# Variants of a minibinder against Immunity MXAN-0049 protein domain-containing protein

The target was the bacterial Immunity MXAN-0049 protein domain-containing protein.

Target sequence: MTSYVYIESTCEGDAARFGNLQNYDNRFELREGIPLSGKIPSDAAYRMRDDFPDNILLHESLYNLDRQLVINERVRAFLDAEGVKRVEYLPVKVLNHKGREIGERYFIINMLPLVACVDLEQTRYEENPLDPSSFMEVSNLTVIEEMIPADFLLFRMDRVQSAVLIHRKLAEKLKSAGFRGFNIAELSEFDAA

Starting binder sequence: MKVTMIDSEGEKTELTGVKFEDFNSDEDQGIDVEINRLLGTDTYYASVLHKGKRTFYVFEPEN

Computed backbone of the complex, before any changes:
């Protein structure tokens, strides 16, 4: 029906769970749709959460409290091969429970620019009294597909910055590739506080 | 940084000793935190939703 669905990081079973990004005071920039390549501190890191000491399995996509897409080299290669543009892959350290760096490379996916496509008539939302650039209490997420440029296959929404959308055909291929650590669902299931 | 708390009724309180990194979501306690920059400024805020009540913490540069 709609050409776009939402995608987020998730975990299951014994998959490692990560906290907020460490050593990056301005981590809110990761949702602003701005260029960040070369600007992330070299010691920025995600660390396995101590309250899940038995959760040590590293998936291709890592669940984290920032709700960022943090993916390994295999996912990056897949997205490149599928022609995904308008993304930056920001290197990030991944630390185990003892604070030791694991040997696999991971990247935060930074998506830019934000895409102004929210359907204000059909989406349920509240204005943010402090910040006119962001909505609150978003549900029944609906988009105006004509406002989405055809070359945006994976992108972050303007005004609903917690929402990352993916073209349905790309999502199907991602599922078929068997990568773990992604949740992909219909826009009607999206809920932002 | 000057930190102002705006409670769910809109009442403002200036805080001391509160740092930006202190604001984290907690799924087990139903605490949802979103951190953003006010567009075009050096001001940042944390939006904290807990038990249906929203509190803002606004971090402004001083002088």
């Amino acid at each position: 029906m709609t050409s776009y669905v939402y995608i987020e990081s998730t975990c299951e079973g014994d998959a490692a769970r990560f906290g907020n990004l460490q050593n990056y005071d301005n981590r809110f920039e990761l949702r602003e749709g701005i260029p960040l390549s070369g600007k992330i501190p070299s010691d920025a890191a995600y660390r396995m959460r101590d309250d899940f000491p038995d959760n040590i399995l590293l998936h291709e996509s890592l669940y984290n409290l920032d709700r960022q897409l943090v993916i390994n080299e295999r996912v990056r290669a897949f997205l490149d091969a599928e022609g995904v543009k308008r993304v930056e892959y920001l290197p990030v350290k991944v630390l185990n429970h003892k604070g030791r760096e694991i040997g696999e490379r991971y990247f935060i996916i930074n998506m830019l620019p934000l895409v102004a496509c929210v359907d204000l008539e059909q989406t349920r939302y509240e204005e943010n009294p402090l910040d006119p650039s962001s909505f609150m209490e978003v549900s029944n997420l609906t988009v105006i597909e004509e406002m989405i440029p055809a070359d945006f296959l994976l992108f972050r929404m303007d005004r609903v910055q917690s929402a990352v959308l993916i073209h349905r055909k790309l999502a199907e291929k991602l599922k078929s590739a068997g990568f773990r650590g992604f949740n992909i669902a219909e826009l009607s299931e999206f809920d932002a506080a | 940084m000057k930190v102002t708390m705006i409670d769910s009724e809109g009442e403002k309180t200036e805080l001391t000793g509160v740092k930006f990194e202190d604001f984290n979501s907690d799924e087990d306690q139903g605490i949802d935190v979103e951190i953003n920059r006010l567009l075009g400024t050096d001001t940042y805020y944390a939006s904290v939703l807990h038990k249906g009540k929203r509190t803002f913490y606004v971090f402004e540069p001083e002088n």

All structures and outcomes reported here were predicted by computation and, though plausible, have not been checked by experiment.

## Binder strand 5 and the surroundings of target F28

Trial 1 changed the binder's N to Q at position 24 and R to Y at position 54. N24, in a loop, had grazed target N20 and R27. R54, on strand 5, had rested against target M136, formed a salt bridge with E137 and hydrogen-bonded to the backbone of A193. Predicted affinity was lower, and the starting design remained the running best. The variant could not be placed reliably on the target. Losing the arginine's charge pairing was a plausible cause, although the edit at position 24 may also have mattered.

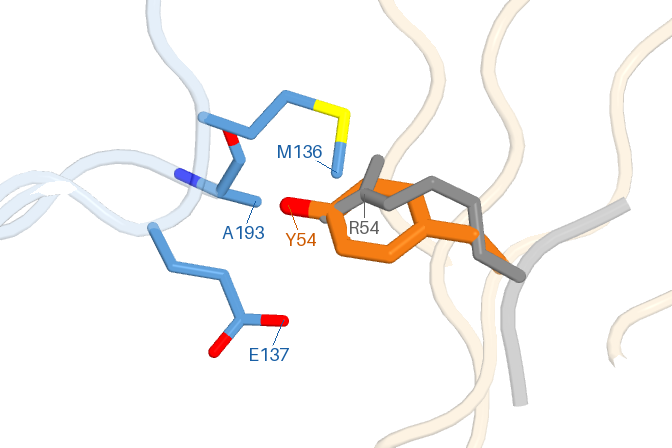
R to Y at position 54 beside target M136, E137 and A193, with the old side chain gray, the new one orange and target residues blue. Here and below, any dashes link polar atoms that lie close in one sampled model; a bond that most other predictions lack is treated as absent in the text.

Trial 2 changed F to L at position 20, a loop site whose ring had lain against target F28. The modelled interaction got stronger, and this variant became the running best. The leucine only brushed target D25, while binder E27 gained contact with target Y63. The smaller side chain may have let the loop settle more favorably, since its own contacts did not explain the gain.

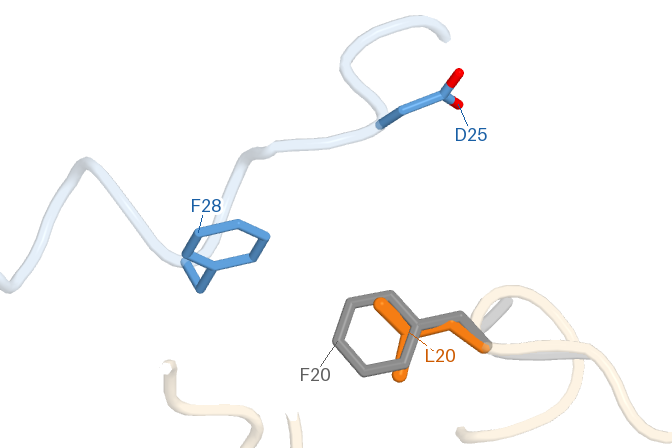
F to L at position 20, with target D25 and F28.

Trial 3 edited strand 5 with R to S at position 54 and F to V at position 56. R54 had engaged target M136, E137 and A193, and F56 had covered target N128, P129 and L130. The variant was expected to be a far weaker binder and was dropped. No dependable binding arrangement emerged. Shortening both side chains probably removed a salt bridge and much nonpolar contact at once.

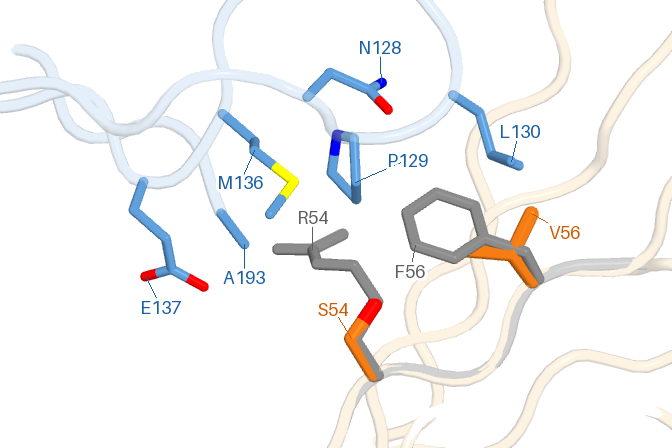
R to S at position 54 and F to V at position 56, laid onto the earlier design's pose, with target N128, P129, L130, M136, E137 and A193.

Trial 4 combined Y to F at position 44, on strand 4 against target F28, with R to E at position 54, the partner of target E137. Predicted affinity was much lower, and neither edit was kept. The binder's placement was again uncertain. A glutamate would be expected to repel E137, and every variant lacking R54 fared poorly, though that residue was never changed alone.

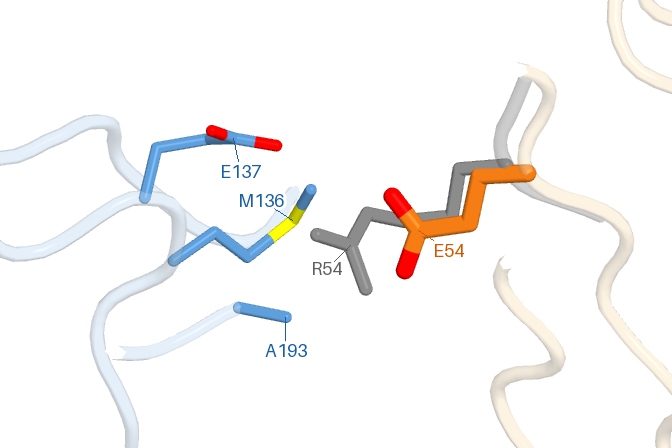
R to E at position 54, with target M136, E137 and A193.

## The nonpolar contacts at target L130 and F28

Trial 5 changed L to I at position 38 and L to K at position 39, in the loop after strand 3. In the running best, L38 had contacted target D131 and L39 had just reached S133. Together the edits were predicted to boost binding, and both were retained. I38 lay against target L130 and D131, while K39 contacted S133 and hydrogen-bonded to D131 through its own backbone. These gains seemingly outweighed the loss of binder Y45's hydrogen bond to target D131 and binder F56's contact with target N128.

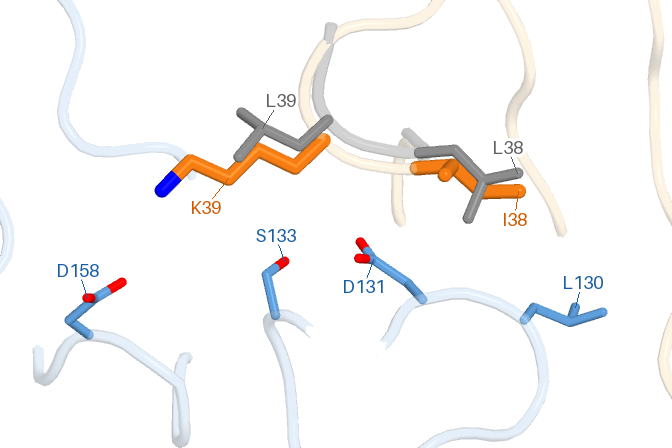
L to I at position 38 and L to K at position 39, with target L130, D131, S133 and D158.

Trial 6 changed Y to V at position 44, where the tyrosine had leaned on F28 in a target helix. Predicted affinity was higher, giving a new running best. The valine still touched F28, so the contacts offered no clear explanation. A compact, β-branched residue may have suited the strand while supplying enough nonpolar surface for the ring.

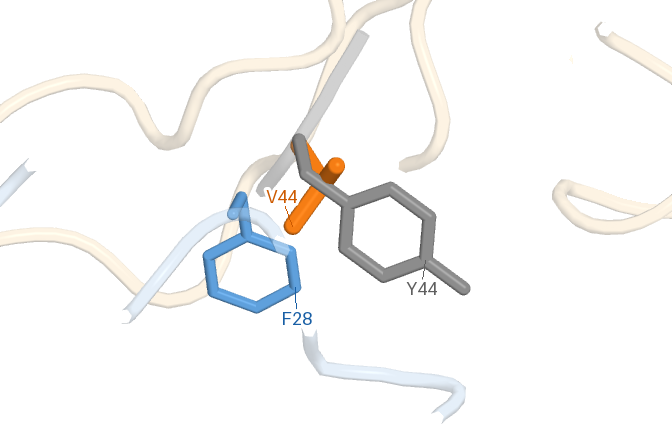
Y to V at position 44, with target F28.

Trial 7 paired E to V at position 27 with F to W at position 56. Loop residue E27 had formed a salt bridge with target R49, hydrogen-bonded to Y63 and touched L65, while F56 had covered target P129, L130 and M136. The modelled interaction got weaker, and the pair was set aside. V27 scarcely reached target R49 and L65. W56 added target N128, but binder I38 lost target L130 and binder K39 lost its hydrogen bond. Either the missing carboxylate or crowding by the larger ring could have been responsible.

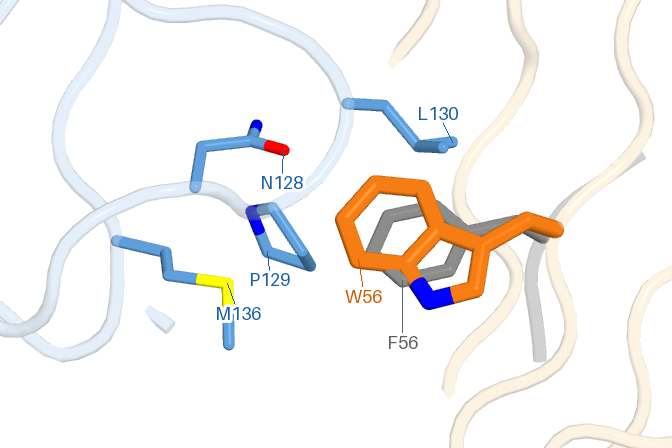
F to W at position 56, with target N128, P129, L130 and M136.

## The binder's acidic loop

Trial 8 changed E to S at position 21 and D to E at position 28. Both old residues had sat near like charges, E21 by target D25 and D28 by target D51. The result was expected to be a stronger binder and became the running best. S21 lightly touched D25, while E28 stayed close to D51. Relief of repulsion at position 21 was a reasonable explanation, but the edits were not tested separately.

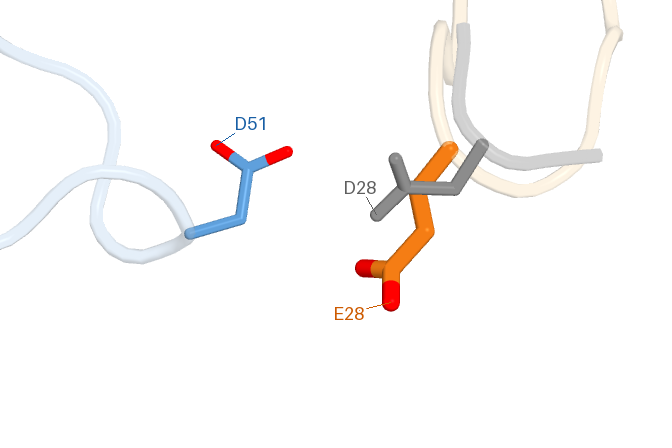
D to E at position 28, with target D51.

Trial 9 changed E to D at position 27 and I to L at position 35. E27 had engaged target R49, Y63 and L65, and I35, on strand 3, had rested on target F28. Predicted affinity rose, and both edits were adopted. D27 preserved the salt bridge and hydrogen bond, and L35 reached target R27 as well as F28. Binder D26 gained a salt bridge with target R49 but approached D51, whereas binder E28 left D51 for target F52. A better-seated loop, broader contact with the helix, or both may have contributed.

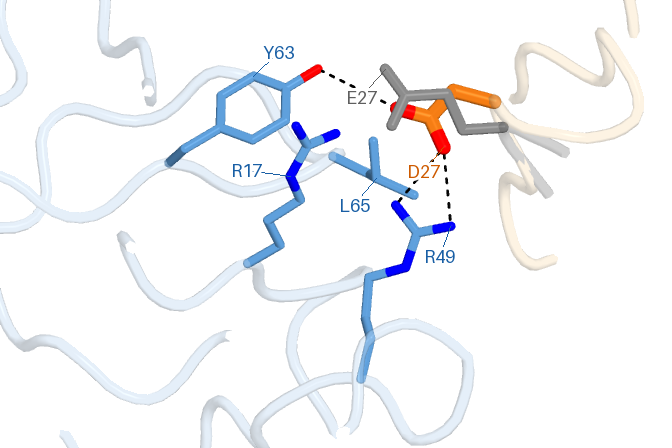
E to D at position 27, with target R17, R49, Y63 and L65.

Trial 10 changed S to A at position 25, where the serine had touched target L65 and used its backbone to hydrogen-bond to target N20. Predicted affinity was essentially unchanged, so the serine stayed. Alanine made both contacts, suggesting that the hydroxyl was dispensable. Binder E34 lost its salt bridge with target R67 at little apparent cost.

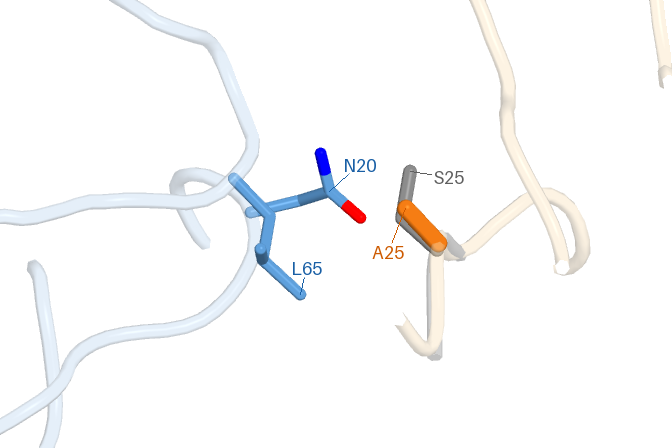
S to A at position 25, with target N20 and L65.

Trial 11 combined D to E at position 27 with N to F at position 36. D27 had engaged target R49, Y63 and L65, and N36, on strand 3, had skimmed target F28. The modelled interaction was about as strong as before, and the running best stood. E27 kept the same partners and F36 met target S134, while binder D26 and E28 lost their contacts with target R49 and F52. Either acid appeared workable at position 27, although opposing effects of the two edits could have cancelled.

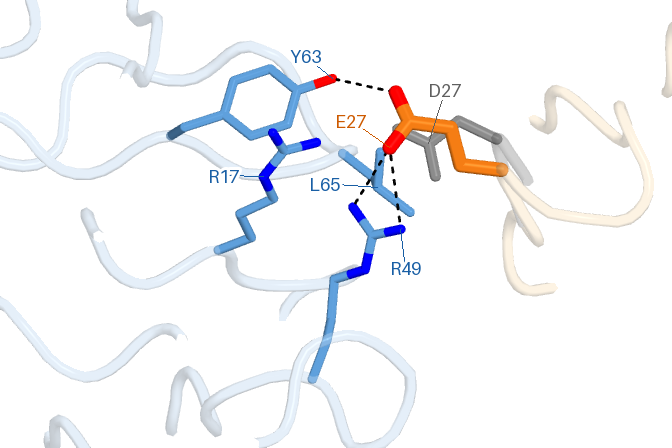
D to E at position 27, with target R17, R49, Y63 and L65.

Trial 12 changed D to R at position 27, the partner of target R49 and Y63, and E to D at position 28, which had lain against target F52. This was predicted to diminish binding greatly, and the variant was discarded. The new arginine sat against the like-charged target R67, D28 made no steady contact, and binder F23 and S25 lost their backbone hydrogen bonds to target R27 and N20. Charge reversal near target arginines probably displaced the loop, though the shorter residue at position 28 may have shared the blame.

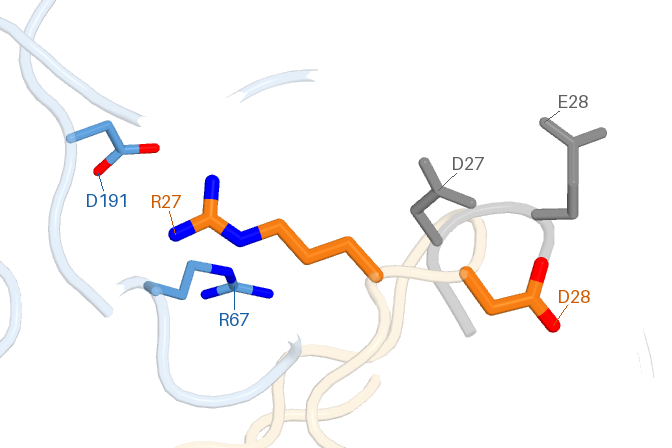
D to R at position 27 and E to D at position 28, with the old binder laid onto the new pose beside target R67 and D191.

Trial 13 changed N to F at position 24, where the asparagine had made only glancing contact with target N20. Predicted affinity was far lower, and the asparagine was kept. F24 lay against target D25 and made a backbone hydrogen bond to target R27. However, binder F23 and S25 lost their backbone hydrogen bonds, and S25 came away from target L65. The bulky ring apparently rearranged the loop, so a residue with few contacts was not necessarily free to change.

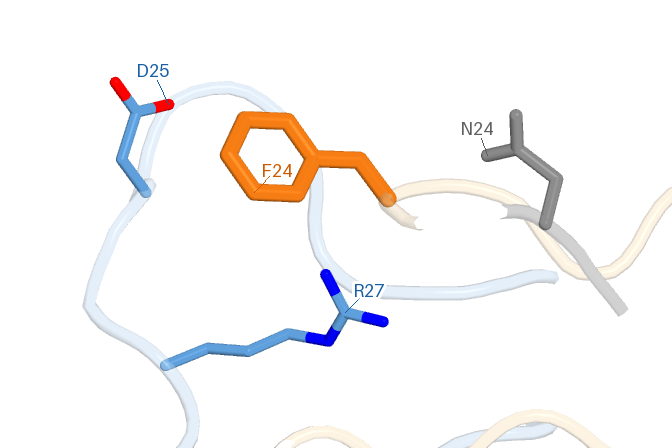
N to F at position 24, with the old binder laid onto the new pose beside target D25 and R27.

## Binder strand 3 and the target helix

Trial 14 changed E to Q at position 34 and N to V at position 36. E34 had formed salt bridges with target R31 and R67, and N36 had grazed target F28. The variant was expected to bind about equally well and was not adopted. Q34 only brushed target R31, and V36 lightly touched target F28, D131 and S134. The salt bridges may have added little, or changes elsewhere, including a hydrogen bond from binder Y45 to target D131, may have compensated.

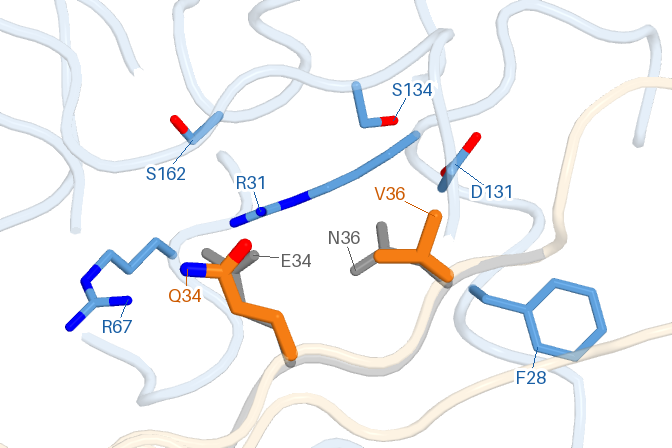
E to Q at position 34 and N to V at position 36, with target F28, R31, R67, D131, S134 and S162.

Trial 15 changed only N to M at position 36, at the edge of target F28. Predicted affinity held level, leaving the running best in place. The methionine reached target Q161, while other binder contacts around target P129 to D131 were traded for one another. Position 36 thus seemed tolerant, with no residue tried showing an advantage.

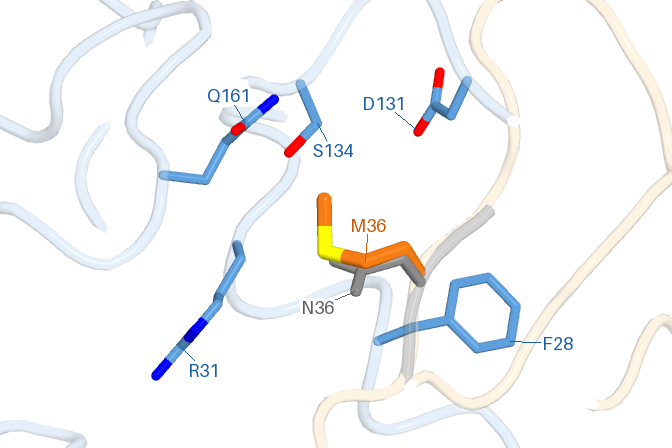
N to M at position 36, with target F28, R31, D131, S134 and Q161.

Trial 16 changed R to Y at position 37 and I to K at position 38. R37 had lain across target F28 and formed salt bridges with E29 and E32, and I38 had contacted target L130 and D131. The modelled interaction got much weaker, and both edits were rejected. Y37 still touched F28 and E32 and made a backbone hydrogen bond to the latter, but the salt bridges were gone, and K38 retained only L130. Lost charge pairing and a charged residue beside a target leucine were both plausible causes.

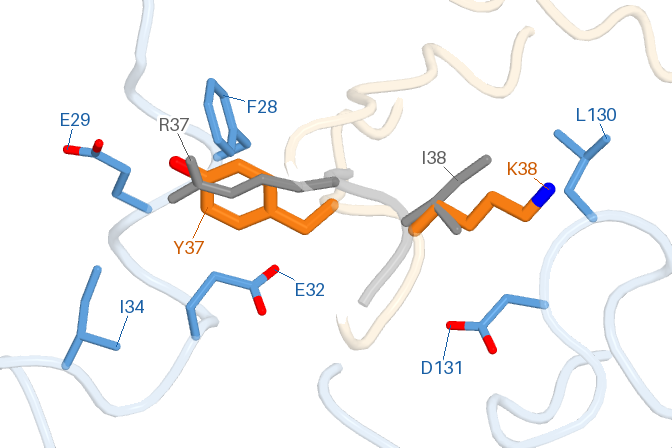
R to Y at position 37 and I to K at position 38, with target F28, E29, E32, I34, L130 and D131.

## The interface as a whole

The best design overall came from trial 9 and was expected to be a far stronger binder than the start. It differed by carrying L20, S21, D27, E28, L35, I38, K39 and V44.

Final binder sequence: MKVTMIDSEGEKTELTGVKLSDFNSDDEQGIDVELNRIKGTDTVYASVLHKGKRTFYVFEPEN

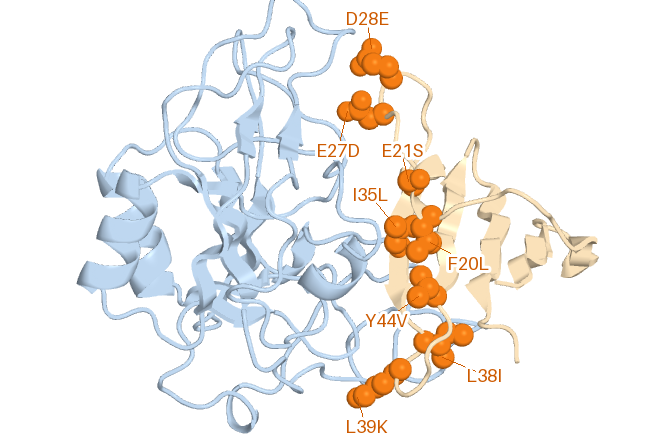
The final complex, with the target pale blue, the binder pale orange and side chains that differ from the start as orange spheres.

The predictions favored a binder that covered two nonpolar patches and matched the charges around them. Target F28 was well served by the aliphatic L35 and V44, alongside an arginine at position 37 that paired with target E29 and E32. The patch at target P129, L130 and M136 was covered by binder I38, Y45 and F56, flanked by K39 near target D131 and R54 paired with target E137. In the loop, the predictions favored an acid at position 27 facing target R49 and Y63, leucine over phenylalanine at position 20, and possibly a neutral residue at position 21.

Binder positions 25 and 36 tolerated the substitutions tried. The predictions argued against an aromatic ring at position 24 and against disturbing the backbone hydrogen bonds of binder F23 and S25. On the less direct evidence of paired edits, they also argued against replacing R37 or R54, removing or reversing the charge at position 27, placing lysine at position 38, or changing the size of F56.